How does a protein take hold of a surface that offers so few charged groups? The site in question belonged to an uncharacterized 11.0 kDa protein from the thcB-thcC intergenic region of Rhodococcus erythropolis. It combined alanine-rich helices with a largely hydrophobic strand, which left a binder mostly nonpolar shape and backbone to work with.

The target sequence: MYRVTIVYNHPADPAAFDEHYSSKHVPLVQQIPSVKRFAAGKCDSLDGNPPSAYALAQLYFESKAEAGQAFASPEGQNAAADVANFASGGVTMLFTDEETVLP

The starting binder, a 123-residue nanobody: DVQLVESGGGLVQPGGSLRLSCAASGFTISDYLVGWFRQAPGKEREFIGAINSKVPITFYAVSEWGRFTISRDNSKNTLYLQMNSLRPEDTAVYYCAAATLKLSIGAELYDYWGQGTLVTVSS

Residues are numbered sequentially along each chain, not by an antibody scheme. Every structure and outcome here was computed, and none was measured in a laboratory.

At the start, the binder's T58 in CDR2 and Y60 in the framework made backbone hydrogen bonds to the target strand around V91 and M93, while its I57, F59, V62 and W65 covered that strand's side chains. From CDR3, L101, K102, L103 and I105 reached the target's helices.

## Mutant 1: L103F

With L103F, the complex was predicted to be less stable. The binder's leucine had nestled among target F71, A80 and M93, its backbone hydrogen bonded to Q77. The mutant could not be placed reliably, so we can only suspect that the ring fitted badly. The starting design stayed.

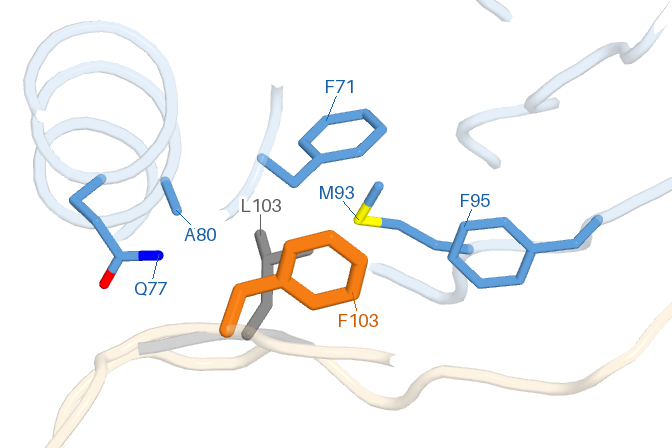
L103F, with the old side chain in gray, the new one in orange, and target F71, Q77, A80, M93 and F95 in blue. In every panel, a dashed line is a polar contact in that particular model; the description keeps to bonds found in a majority of the models.

## Mutant 2: T58L, K102V, L103I

The model suggested that T58L, K102V and L103I together left affinity far higher than before. L58 kept the strand hydrogen bonds, and I103 kept leucine's partners. V102 held its backbone bond to target Q77, while its side chain now lay against A80 and A81. A compact nonpolar group plausibly suited those alanines, but no single mutation could take the credit. All three were carried forward.

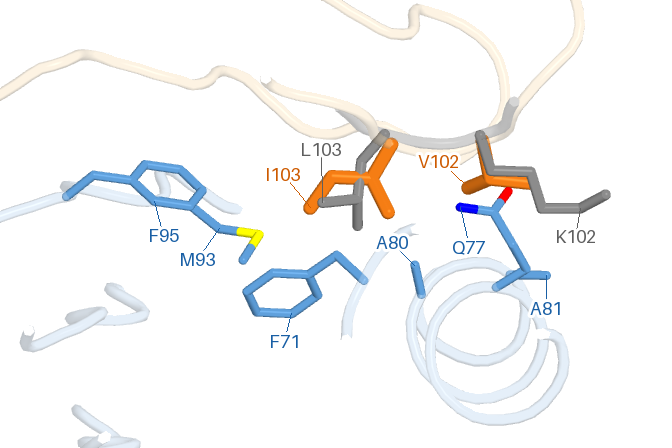
L103I and K102V beside target F71, Q77, A80, A81 and M93.

## Mutant 3: P56V, L101Y, I105L

Applied together, P56V, L101Y and I105L were predicted to be severely detrimental to binding. V56 added a contact with target G90, and Y101 still touched Q77. L105 kept target F95 but lost K64 and G68, and the binder's V55 and I57 both left target V83. A looser hold on the helices may have mattered, though the blame could not be divided. None was kept.

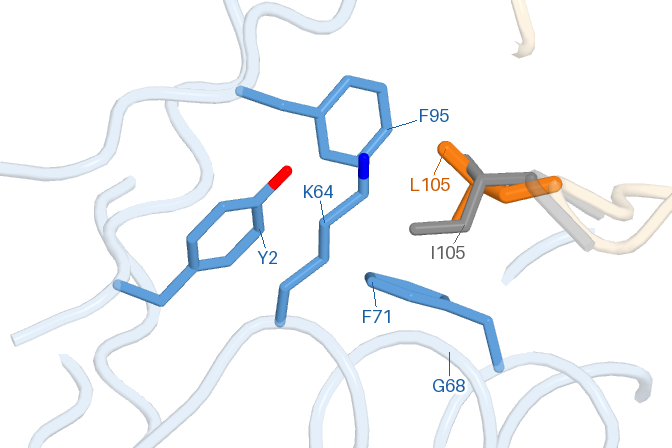
I105L among target Y2, K64, G68, F71 and F95.

## Mutant 4: P56H

For P56H, the computed result was a gain in binding over the best design so far. Histidine made the same backbone bond to target V91 as proline had. Its neighbors shifted, however: binder I57 gained contact with V91, and V55 traded target V83 for A84. Perhaps removing proline's constraining ring let CDR2 settle more comfortably. H56 was carried forward.

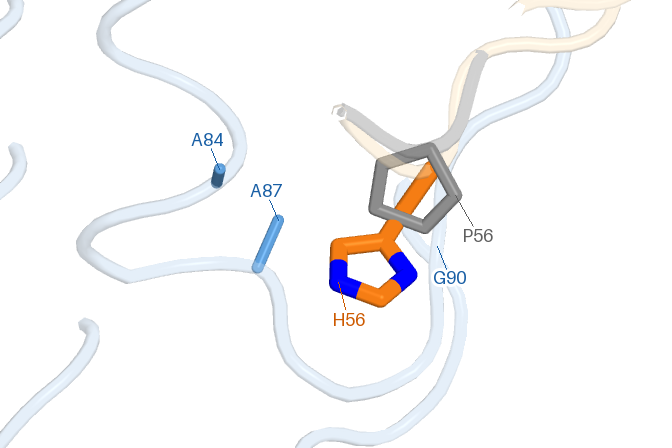
P56H near target A84, A87 and G90.

## Mutant 5: V102P

Once the binder acquired V102P, the modelled complex was far less stable. Valine had covered target A80 and A81 and bonded to Q77 through its backbone. Proline only grazed these residues, and the bond was gone. Proline has no amide hydrogen to donate and restricts backbone shape, either of which could explain the loss. Valine stayed.

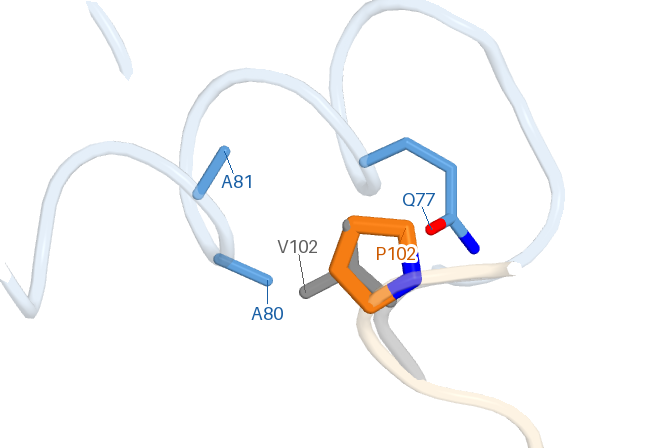
V102P beside target Q77, A80 and A81.

## Mutant 6: I103F

According to the model, I103F left affinity far lower. The ring still touched target F71 and M93 but exchanged A80 for F95, and the binder's I105 lost target K64 and G68. Phenylalanine had now fared worse than both leucine and isoleucine, suggesting that this hollow could not take a ring without disturbing the loop. Isoleucine was retained.

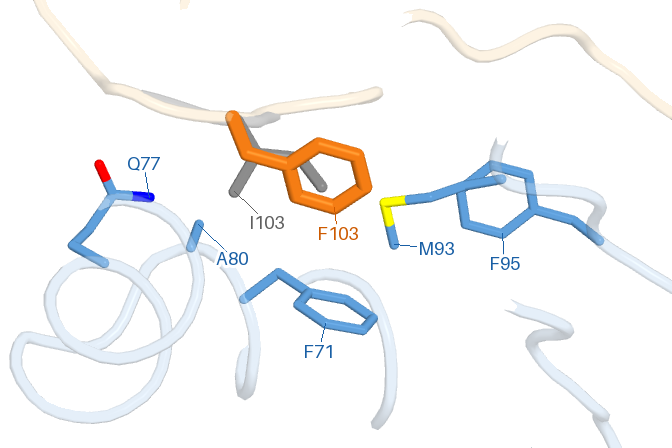
I103F among target F71, Q77, A80, M93 and F95.

## Mutant 7: V55L, I57F, L58T

The combination of V55L, I57F and L58T was predicted to harm binding greatly. L55 and T58 kept their predecessors' partners, but F57 lost target M93, and in CDR3, V102, I103 and I105 each gave up some helix contact. Extra bulk in CDR2 may have nudged the neighboring loop, although neither enlargement was tried alone. The set was dropped.

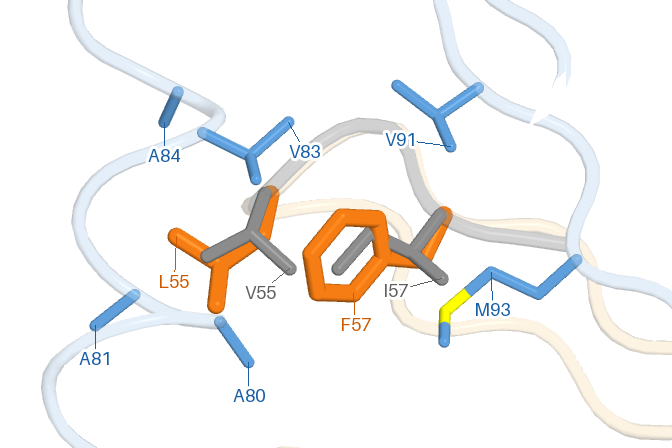
I57F and V55L against target A80, A81, V83, A84, V91 and M93.

## Mutant 8: V102E

For V102E, predicted binding fell below that of the best design so far. Glutamate preserved the backbone bond to target Q77 and touched Q77 and A81, but it left A80, while binder V55 lost target A84. A carboxylate is costly to shield from water, and alanines probably offered little in return. The mutation was discarded.

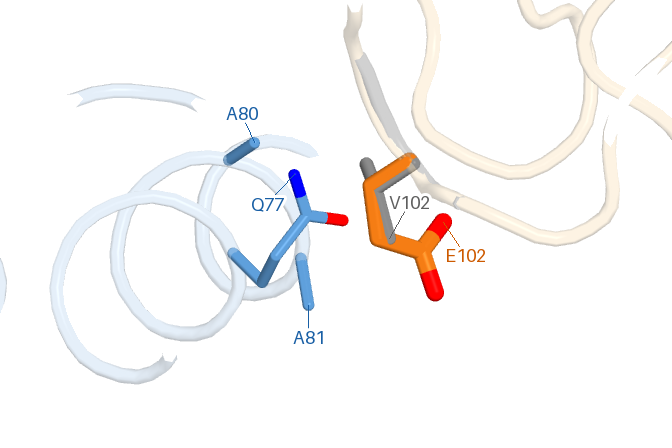
V102E beside target Q77, A80 and A81.

## Mutant 9: F59L

With F59L, the complex was expected to be more stable. Phenylalanine had touched target M93 and F95, whereas leucine touched only F95, and binder V102 added side-chain contact with target Q77. Notice that position 59 touched less of the target, yet the design improved. A smaller side chain may have let the surrounding interface close more snugly. L59 was carried forward.

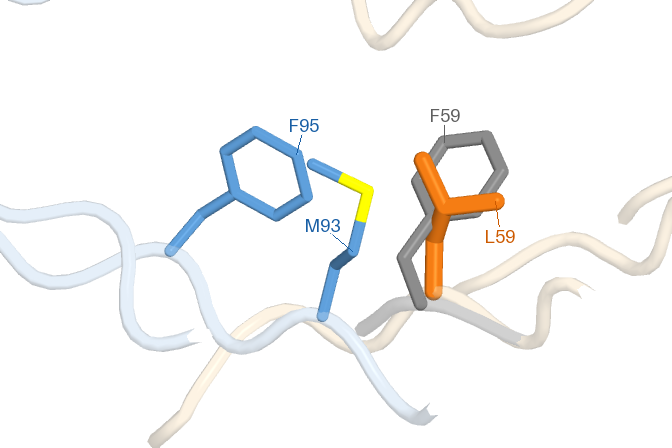
F59L next to target M93 and F95.

## Mutant 10: L58W

The model suggested that L58W left affinity about where it was. Both residues met target V91 and M93 through backbone hydrogen bonds alone, so the large ring presumably pointed clear of the interface. Nearby contacts shifted without evident consequence, and leucine remained.

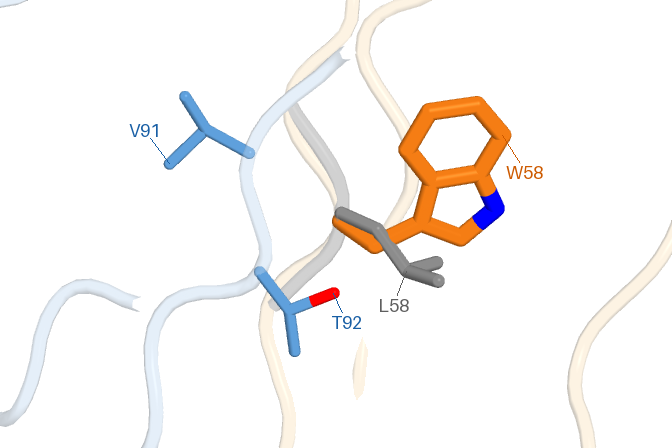
L58W near target V91 and T92.

## Mutant 11: L59W

One position along, L59W was predicted to be highly detrimental. Tryptophan reached target M93 as well as F95, but binder Y60 lost its backbone bond to F95, and V102 lost its side-chain contact with target Q77. The bulky ring may have pried the paired strands apart. That would fit the order at this position, with leucine ahead of both aromatics. L59 stayed.

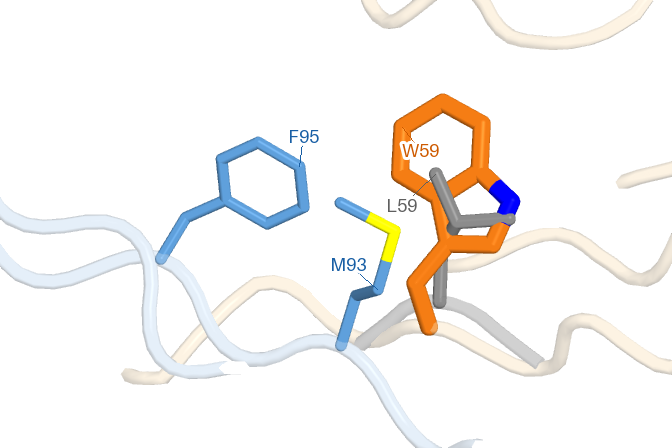
L59W next to target M93 and F95.

## Mutant 12: T100R

For T100R, computed binding was roughly level with the best design so far. Neither threonine nor arginine made lasting contact with the target, so the added charge apparently had nothing to act on. The mutation was not kept.

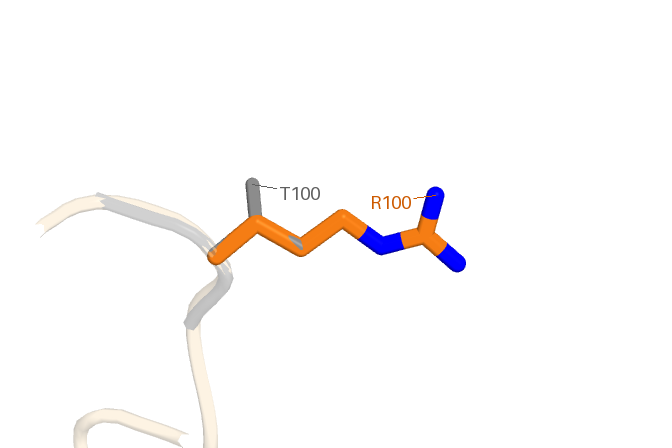
T100R, with no target residue near enough to be drawn.

## Mutant 13: H56I

When the binder acquired H56I, the complex was predicted to be less stable. Isoleucine kept the backbone bond to target V91 and added contact with G90, while binder V55 gained target A81. These contacts did not explain the loss. The result did suggest that histidine offered something beyond the mere absence of proline, and H56 remained.

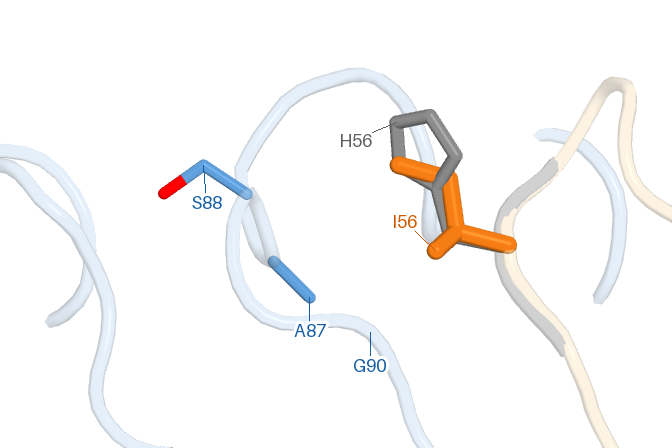
H56I near target A87, S88 and G90.

## Mutant 14: L58I, L101K, V102K

In the model, L58I, L101K and V102K together left affinity essentially unchanged. I58 maintained the strand bonds, and K101 added a hydrogen bond to the backbone of target A72. K102 kept its backbone bond to target Q77, though its side chain touched only A81, and binder H56 gained a bond to the backbone of target A87. Gains and losses may have cancelled. None of the three was kept, but in this company valine was evidently dispensable at 102.

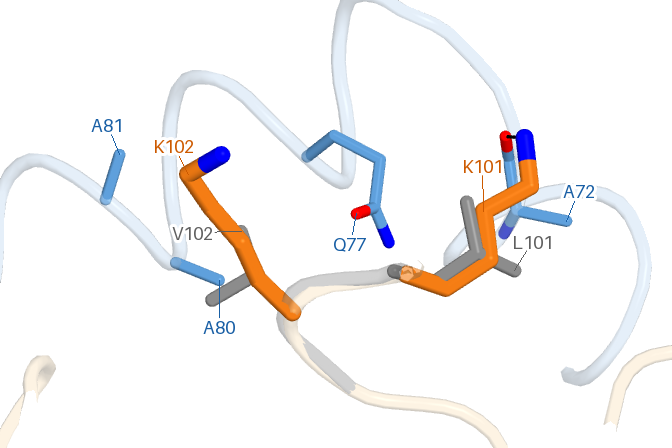
V102K and L101K beside target A72, Q77, A80 and A81.

## Mutant 15: L58F

Applied to this binder, L58F was predicted to be neutral. The backbone bonds to target V91 and M93 persisted and the ring reached T92, while binder V62 lost side-chain contact with target F95 and T96. The new contact brought no net benefit, and leucine stayed.

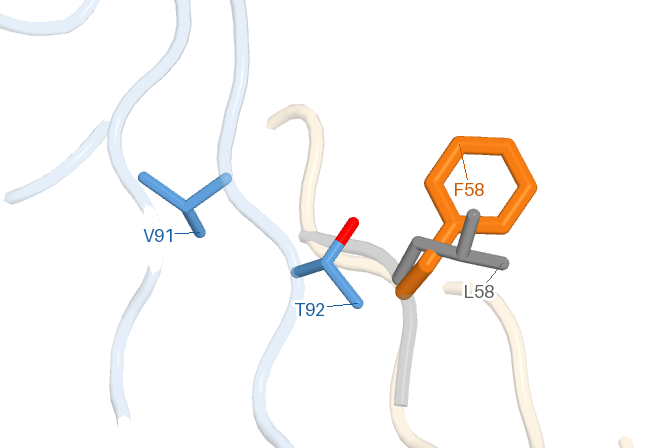
L58F near target V91 and T92.

## Mutant 16: L58T

For L58T, the prediction was near parity with the best design so far, which therefore stood. Threonine, the starting residue, made the same backbone bonds to target V91 and M93. This isolated a position that had changed in mutants 2 and 7, and implied that their large effects came mainly from the accompanying mutations.

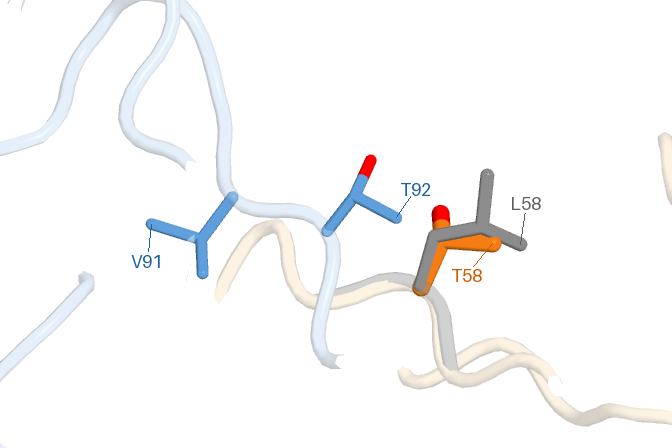
L58T near target V91 and T92.

## Mutant 17: V102P

With V102P, now in a binder carrying L59, the modelled complex was again far less stable. Proline touched target Q77 but lost the backbone bond to it, along with the contacts to A80 and A81. Lysine and glutamate had both preserved that bond and fared better than proline, which pointed to the backbone as the likely problem. Valine was retained.

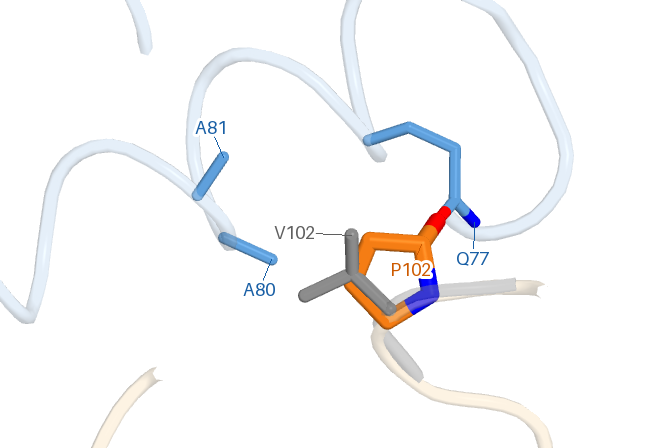
V102P against target Q77, A80 and A81.

## Mutant 18: L109M

The model suggested that L109M left affinity much as before. Leucine had only brushed target A72, and methionine rested against it more fully. Meanwhile binder I105 gained target Y2, and binder I57 lost target V91. The extra contact at the rim seemed to count for little, and the mutation was not kept.

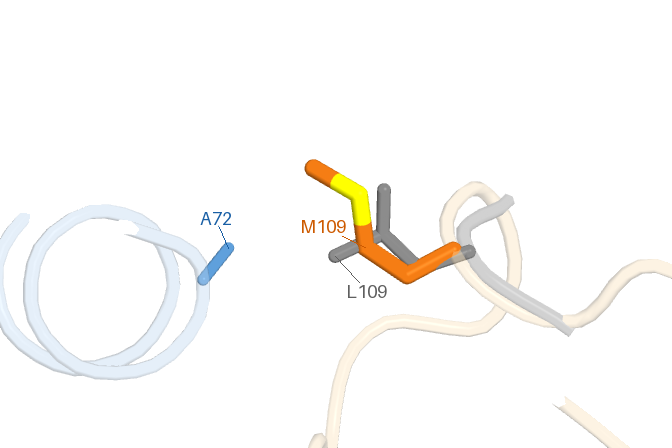
L109M beside target A72.

## What the target asked of a binder

The best design overall was mutant 9, which carried P56H, T58L, F59L, K102V and L103I. It ranked far above the start, and its interface was predicted with confidence.

Its sequence: DVQLVESGGGLVQPGGSLRLSCAASGFTISDYLVGWFRQAPGKEREFIGAINSKVHILLYAVSEWGRFTISRDNSKNTLYLQMNSLRPEDTAVYYCAAATLVISIGAELYDYWGQGTLVTVSS

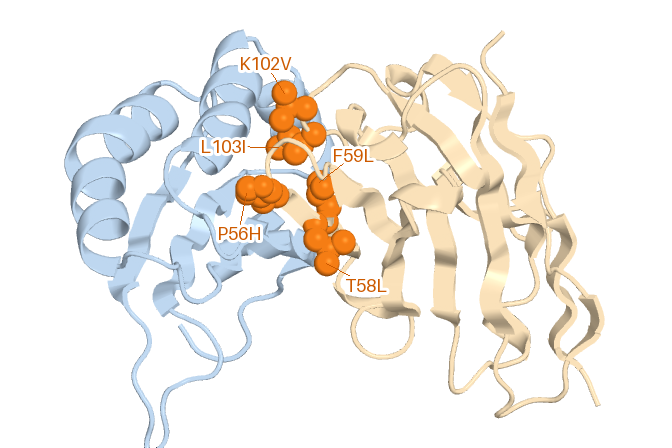
The whole final complex, with the target in pale blue, the binder in pale orange, and side chains that differ from the start as orange spheres.

So what did the predictions favor? First, they favored a binder whose backbone paired with the target strand, with H56, L58, Y60 and V62 bonding along target V91, M93 and F95. The side chain at binder position 58 mattered little, since threonine, leucine, phenylalanine and tryptophan fared alike. At 56, histidine was preferred to proline or isoleucine, for reasons the contacts left unclear.

Second, they favored moderately sized aliphatic side chains where strand met helix. That meant leucine at binder position 59, against target F95, and an aliphatic residue at 103, isoleucine in the best design, among target F71, A80 and M93. The binder's I57 and I105 also bridged strand and helix, though they were only ever changed alongside other residues.

Third, they favored a residue at binder position 102 that could keep its backbone bond to target Q77. Valine did so while covering A80 and A81, and lysine was tolerated in one combination.

The things to avoid were proline or glutamate at 102 and aromatic rings at 59 and 103, and possibly at 57. In these predictions, added contact was no guarantee of improvement, and fitting without disturbing the neighbors appeared to matter more.